Editing a nanobody against a Methylacidiphilum kamchatkense PDZ domain protein

The target was a PDZ domain-containing protein from Methylacidiphilum kamchatkense.

Target sequence: MTVTGDLQNVFGGLHVVDLDPTLRSRLSLSPKATGIYLVDVEGGYPAFDLLYPGDVIEEIRRPGSAPIKIHSVAEFLQLINQIPATESVAVFLQRGNNQMFVLLKP

Starting nanobody, numbered sequentially along the chain: EVQLVESGGGQVETGGSLRLSCQASGSLDSIFVMAWFRQRPGKEREFVATIDMLLDSTTYGSSVKGRFTISRDNAKSTVYLQMNSLKPEDTAVYYCYALTRTSSSWGQGTQVTVSS

Predicted complex (target, then binder):
């Protein structure tokens, strides 16, 4: 169980866990699916009302950068700890059967 | 698609209790997560509680932890929010949210008013 509550960038307030084979199966994802599973989002943080419980975060995209696939919570934390508080970041996610981009703004 | 109907809202005095219900219609074997959110007057919507059928776990927002309990019935068609030790700041419209394999759905909301 991992929370990002103290982060001062667009990814504050998240509670995330790694995908494992059981979770991939229950979500009807490929056994090779990558990403991290969003358990909840605290109110009062930029991601609230944009990311929802049950979302699978698959990629992030910083301004001017290629998409970065997310393989684990550990990798995700390393990446987001480097993001400035003023930077908007796009997130590619799966919500049920649907994939979408969501822009997180400070 | 799953349709959600909330009930159980109303007016109660500070320190009182209410139990909200959210009844889902449709295939419940496809529901991954159900959750409660609320919107207080003049505030943005906020997270209250989740019940996650994939992780077999519950989580709570910091402002309600220890006072509210999310649960579901054995038939898996109804999710509850037991609200105890209510405060005036709990006054809000409470919304039910469900994520299924094919869609996400919101209820229309139920008003909770806690008088001082």
């Amino acid at each position: 169980m991992t929370v990002t509550g103290d982060l001062q960038n667009v990814f504050g307030g998240l509670h995330v866990v790694d995908l494992d084979p059981t979770l991939r199966s229950r979500l009807s994802l490929s056994p090779k699916a990558t990403g991290i599973y969003l358990v909840d989002v605290e109110g009062g943080y930029p991601a609230f009302d944009l990311l929802y419980p049950g979302d699978v975060i698959e990629e992030i995209r910083r301004p001017g950068s290629a998409p970065i696939k997310i393989h684990s919570v550990a990798e995700f934390l390393q990446l987001i700890n480097q993001i400035p508080a003023t930077e908007s970041v796009a997130v590619f996610l799966q919500r049920g059967n649907n994939q979408m981009f969501v822009l997180l703004k400070p | 698609e799953v349709q959600l109907v909330e009930s159980g809202g109303g007016q109660v005095e500070t320190g009182g209790s209410l139990r909200l219900s959210c009844q889902a219609s449709g295939s419940l074997d496809s529901i991954f997560v159900m959750a409660w959110f609320r919107q207080r007057p003049g505030k943005e919507r906020e997270f209250v509680a989740t019940i996650d059928m994939l992780l077999d776990s519950t989580t709570y927002g910091s402002s309600v932890k220890g006072r509210f309990t999310i649960s579901r019935d054995n038939a898996k068609s109804t999710v509850y929010l037991q609200m105890n030790s209510l405060k005036p700041e709990d006054t809000a419209v409470y919304y039910c949210y469900a994520l299924t394999r094919t869609s996400s759905s919101w209820g229309q909301g139920t008003q909770v008013t806690v008088s001082s």

All structures and binding changes here were predicted by computer for each variant, and none was measured.

The first step was F32L, in CDR1. When introduced into this binder, it was predicted to impair binding severely. F32 had rested against L27 in a helical part of the target, and with leucine in its place the model could not settle on a way to dock the nanobody. Leucine is also hydrophobic, but its branched shape may have fitted this spot poorly. The starting design remained the reference, meaning the best design so far and the one each edit was made on.

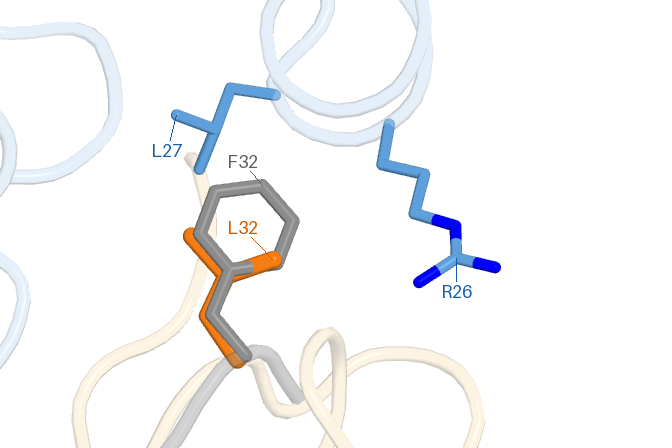
F32L beside target R26 and L27, with the old side chain in gray, the new one in orange and target residues in blue. The close-ups each come from a single predicted structure, whose polar contacts are dashed; the description keeps to bonds found in a majority of the models.

The second step was M53F, in CDR2. Predicted binding under this edit improved. Both methionine and phenylalanine only grazed target R26, so the contacts did not explain the gain. The ring may have helped support the loop, whose residues on either side touched the target. M53F was carried forward into the new reference.

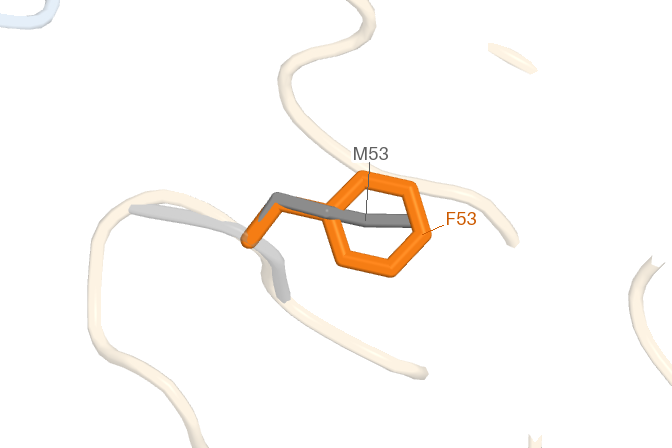
M53F, with no target residue near enough to be drawn.

Next came L99I, in CDR3. With this edit, the binder's predicted hold on the target loosened drastically. L99 had lain against target G54 and R95, while the isoleucine variant had no reliable docked structure. The two side chains are isomers, but isoleucine branches right beside the backbone. Glycine has no side chain, so a partner can approach it closely, and that close fit may have left little room for a change of shape. L99 stayed.

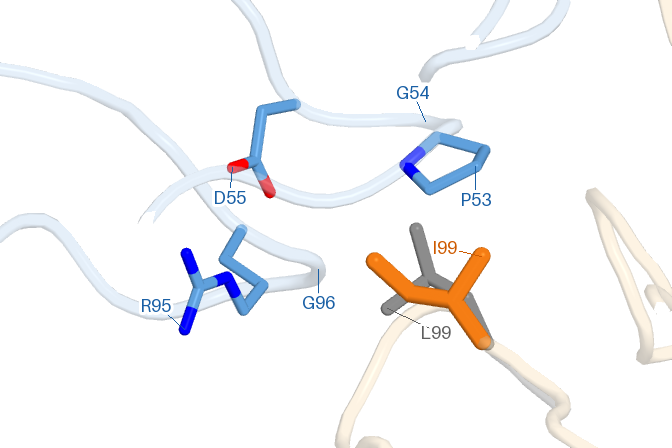
L99I with target P53, G54, D55, R95 and G96.

The following step was Y97S, at the base of CDR3. Against the target, this variant was predicted to perform far worse than the reference. Binder Y97 had packed against target Y52, and with serine no convincing complex emerged. Serine has a hydroxyl too, but it is much too short to fill the same space or put that group in the same place, which probably mattered. The edit was dropped.

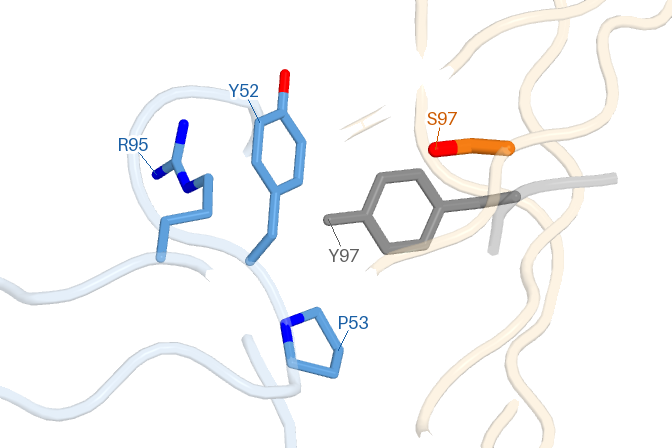
Y97S with target Y52, P53 and R95.

L55Q, back in CDR2, was predicted to impair binding when introduced into the reference. Leucine had touched both L23 and Y37 of the target, whereas glutamine kept only the contact with Y37. A leucine and a tyrosine ring make a largely nonpolar surface, and a polar amide was probably a poor cover for it. The reference kept L55.

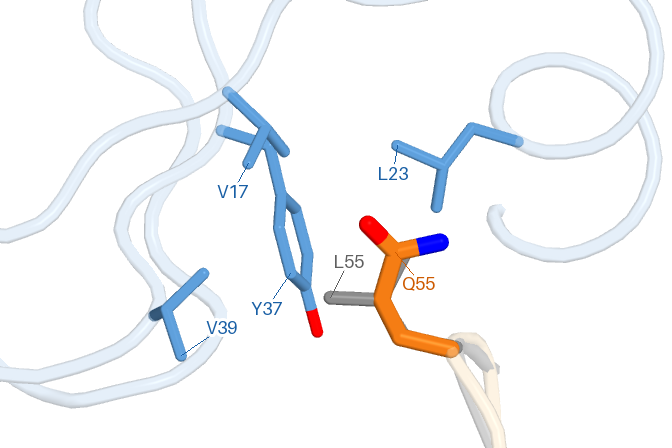
L55Q with target V17, L23, Y37 and V39.

The sixth step was F32Y. Under this edit, computed binding to the target improved. Tyrosine preserved the packing that phenylalanine had made against target L27 and added a hydrogen bond to that residue's backbone. Since the two side chains differ only by a hydroxyl, the added polarity was a plausible source of the gain. The reference now carried M53F + F32Y.

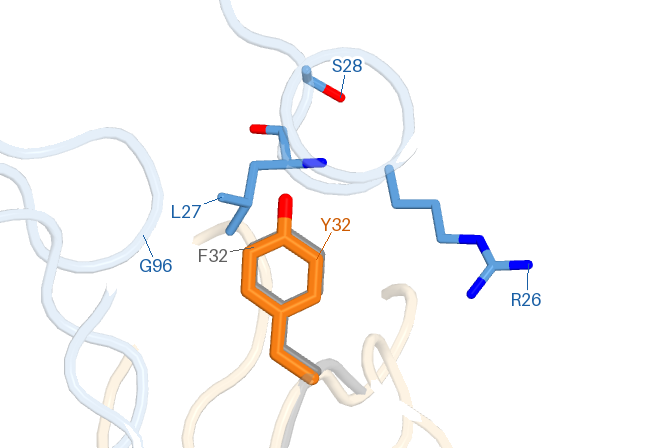
F32Y with target R26, L27, S28 and G96.

Then came Y32L, with which the modelled hold on the target became much looser. Leucine lost the hydrogen bond and only brushed target L27. The effects spread, too: binder V33 lost contact with target P53, and binder F37 with target Y52. Binder R101 gained hydrogen bonds to target S28 and the backbone of R26, but these evidently did not compensate. Leucine had now fared badly here in two backgrounds, perhaps because it disturbed how the binder sat on the target. Y32 was retained.

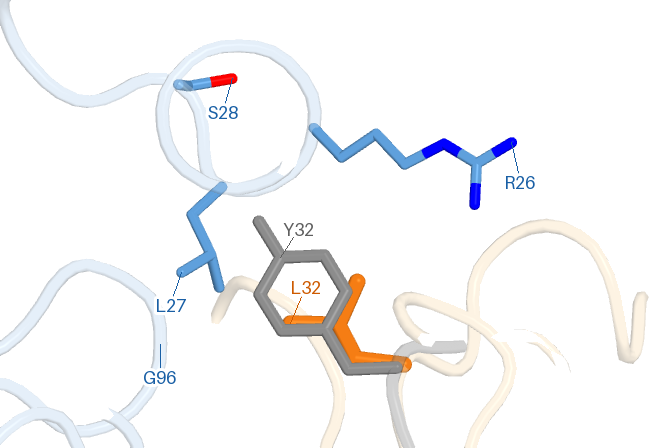
Y32L with target R26, L27, S28 and G96.

The next step, D29S in CDR1, gave a variant predicted to perform on par with the reference. Neither aspartate nor serine made a lasting contact with the target, which probably explained why removing a negative charge here mattered so little. With no clear gain, the edit was not carried forward.

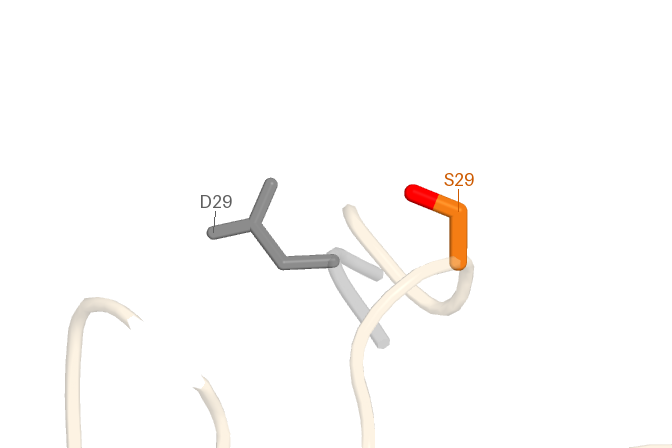
D29S, with no target residue close enough to appear.

The ninth step put L54P into CDR2, where it was predicted to impair binding greatly. Binder L54 had packed against target L23, L27 and Y37 while making a backbone hydrogen bond with target R26. Proline kept that bond and lay against R26 and L27, but no longer reached L23 or Y37. The salt bridge between binder D56 and target R26 also disappeared. Proline's short ring probably could not span the hydrophobic patch, and its constrained backbone may have shifted the neighboring residues. L54 stayed.

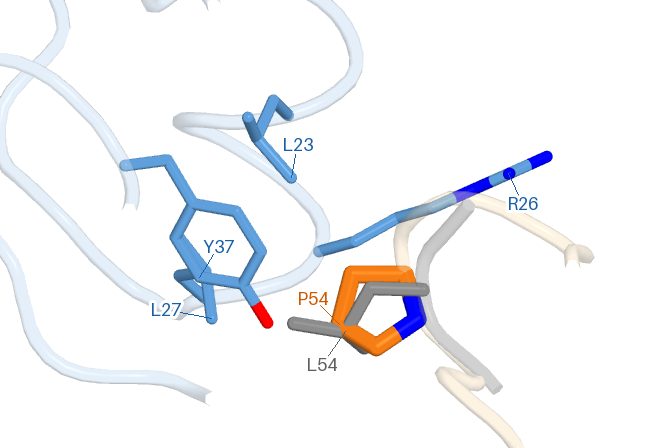
L54P with target L23, R26, L27 and Y37.

Y32N followed, and predicted binding under this edit was roughly preserved. Asparagine gave up tyrosine's hydrogen bond and made only glancing contact with target L27. Elsewhere, binder R45 came away from target F48, binder L54 came away from target Y37, and the salt bridge from binder D56 to target R26 was lost. In exchange, binder R101 settled against target S28, and binder T102 packed against target N97 and formed a hydrogen bond with it, backbone to backbone.

Those CDR3 gains may have offset the losses. The result showed that position 32 did not strictly need a ring, and since leucine had made equally little contact with target L27, that contact alone could not explain the outcomes here. The reference kept Y32.

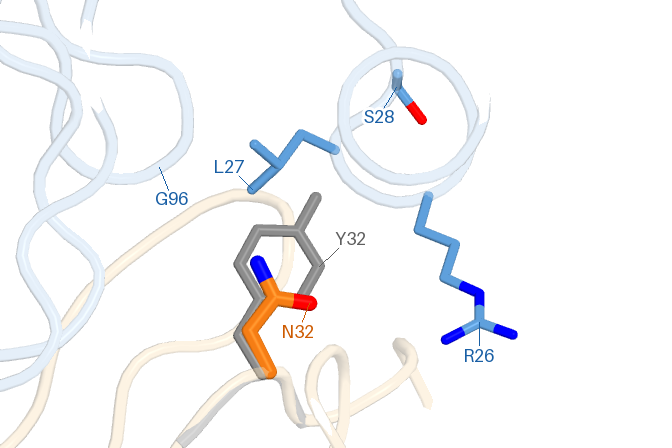
Y32N with target R26, L27, S28 and G96.

With the next edit, Y97F, the binder's expected hold on the target weakened sharply. Phenylalanine still packed against target Y52, as tyrosine had, but binder F37 lost its own contact with that residue. That was a small visible change for so large a drop, and no hydrogen bond between the missing hydroxyl and the target had been seen. Taken with Y97S, it suggested that ring and hydroxyl were needed together, possibly to organize the binder's side chains around target Y52. Y97 stayed.

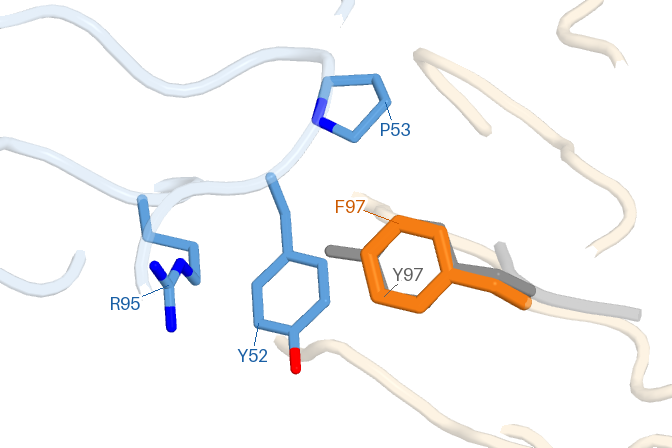
Y97F with target Y52, P53 and R95.

The twelfth step was F53L, and this variant was predicted to perform far worse than the reference. Leucine, like phenylalanine and methionine before it, made only marginal contact with target R26. Once again the contacts offered no explanation. All three residues are hydrophobic, so any preference was more likely one of shape, perhaps acting within the binder. F53 was kept.

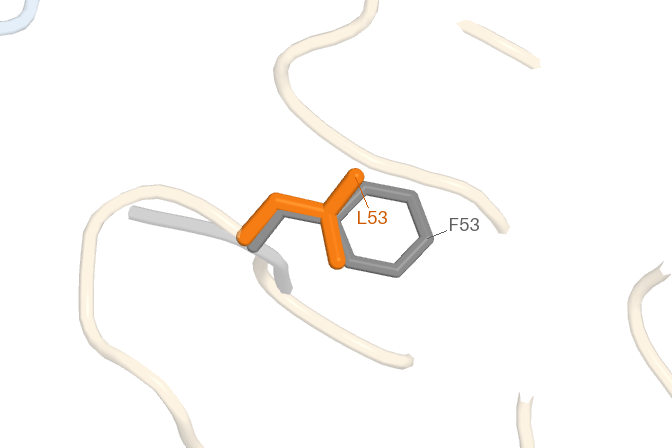
F53L, with no target residue within drawing range.

Introducing L55N was predicted to impair binding heavily. Where leucine had covered target L23 and Y37, the nanobody now docked differently, with asparagine just skimming target A66 and P67. Asparagine is close to leucine in size and outline, so polarity was the likelier problem, as with glutamine. Being shorter than glutamine, it may have been even less able to offer a nonpolar surface. The edit was discarded.

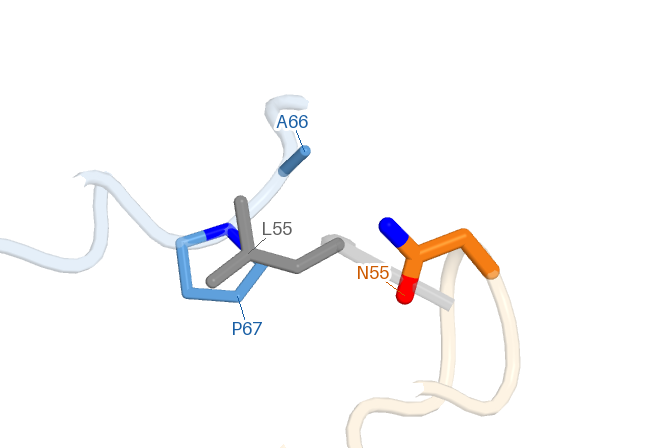
L55N with target A66 and P67, with the old binder superimposed on the new pose.

Under L55I, the following step, modelled binding was about the same. Isoleucine kept both of leucine's contacts, with target L23 and Y37, and also reached target V39. The extra contact brought no clear benefit. Set beside the two amides, this suggested that the site favored a hydrophobic side chain but allowed some freedom of shape, unlike position 99, where the same swap had been costly. The reference kept L55.

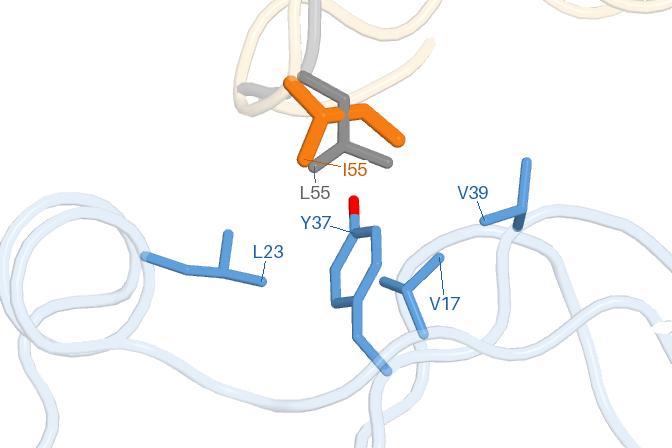
L55I with target V17, L23, Y37 and V39.

Next was T50P, at the start of CDR2, and the predicted hold on the target fell off steeply. Threonine had sat against target P53, and the proline variant could not be placed on the target with confidence. This position normally lies in a strand of the nanobody fold, where proline's lack of a backbone NH is disruptive, so the damage may have gone beyond one lost contact. T50 stayed.

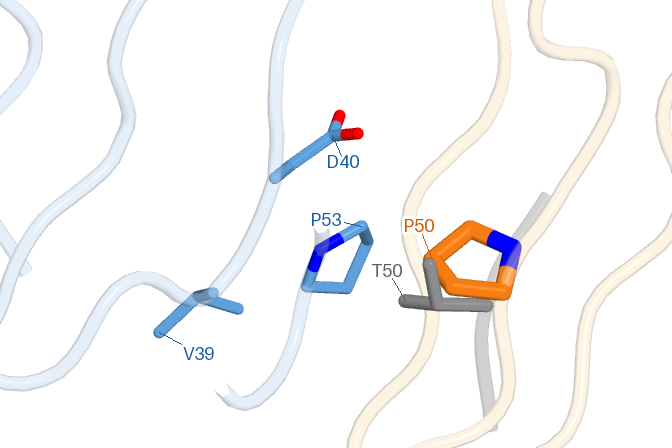
T50P with target V39, D40 and P53.

The D52L variant, also in CDR2, was computed to perform far worse than the reference. Binder D52 had both packed against target Y37 and hydrogen bonded to it, and with leucine there was no dependable binding pose. Leucine is similar in outline to aspartate but its side chain cannot accept a hydrogen bond. Target Y37 therefore seemed to need a polar partner here, alongside the hydrophobic ones at binder positions 54 and 55. The edit was dropped.

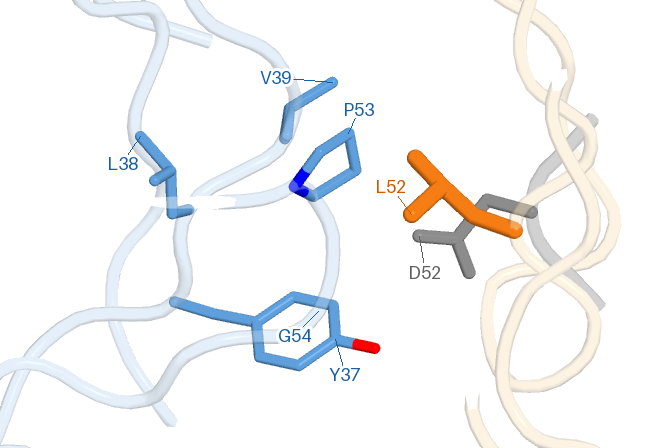
D52L with target Y37, L38, V39, P53 and G54.

The seventeenth step was M34V, in CDR1. Introduced into the reference, it was predicted to improve binding. Neither residue had a stable contact with the target, so the interface gave no direct explanation. This position usually points into the nanobody core, and valine may have changed how the loop carrying Y32 and V33 was anchored. M34V was carried forward.

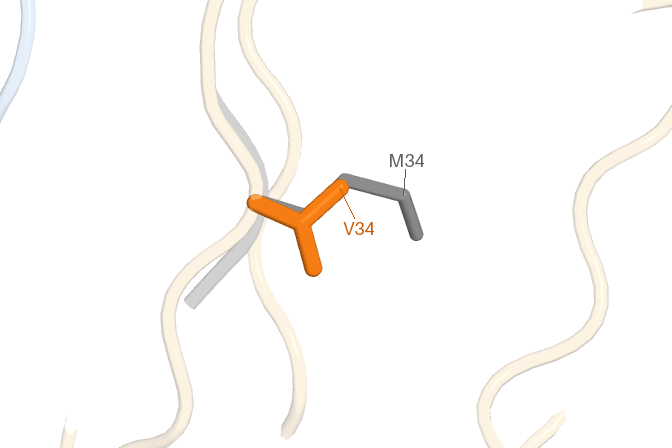
M34V, with no target residue near enough to be shown.

The best design overall was therefore F32Y + M34V + M53F. It was predicted to bind far better than the starting nanobody, with a confidently modelled interface.

Final sequence: EVQLVESGGGQVETGGSLRLSCQASGSLDSIYVVAWFRQRPGKEREFVATIDFLLDSTTYGSSVKGRFTISRDNAKSTVYLQMNSLKPEDTAVYYCYALTRTSSSWGQGTQVTVSS

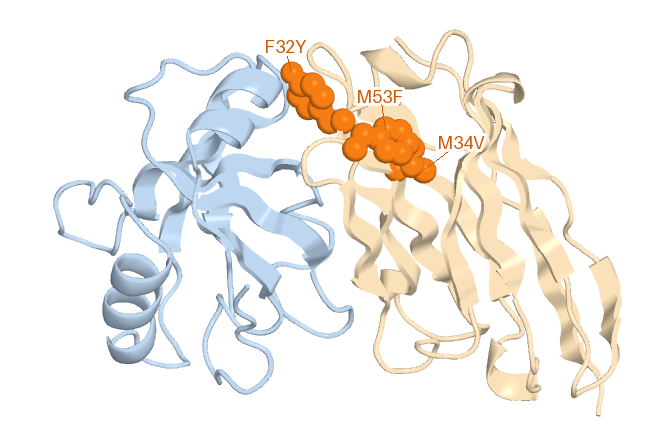
The whole final complex, with the target in pale blue, the binder in pale orange and the side chains that differ from the start as orange spheres.

For this target, the predictions favored a CDR2 that covered the patch formed by target L23, L27 and Y37. That meant leucine at binder position 54, leucine or isoleucine at 55, and D52 as a hydrogen bond partner for target Y37. Around target Y52, P53, G54 and R95, they favored keeping binder T50, Y97 and L99, and even close substitutes at 97 and 99 did badly. Binder V33, F37, R45 and W106 also packed against the surface formed by target F48, Y52 and P53. Binder F47 and T59 met target D40, binder D56 paired with target R26, and binder R101 bonded to the backbone of target N97, but none of these supporting positions was edited.

At binder position 32, the predictions favored tyrosine, with asparagine about as good. The tyrosine's hydrogen bond was not evident in the final model, so it should not be assumed essential. They also favored F53 and V34, although these had little or no target contact. They argued against leucine at 32, 52 or 53, proline at 50 or 54, amides at 55, serine or phenylalanine at 97, and isoleucine at 99.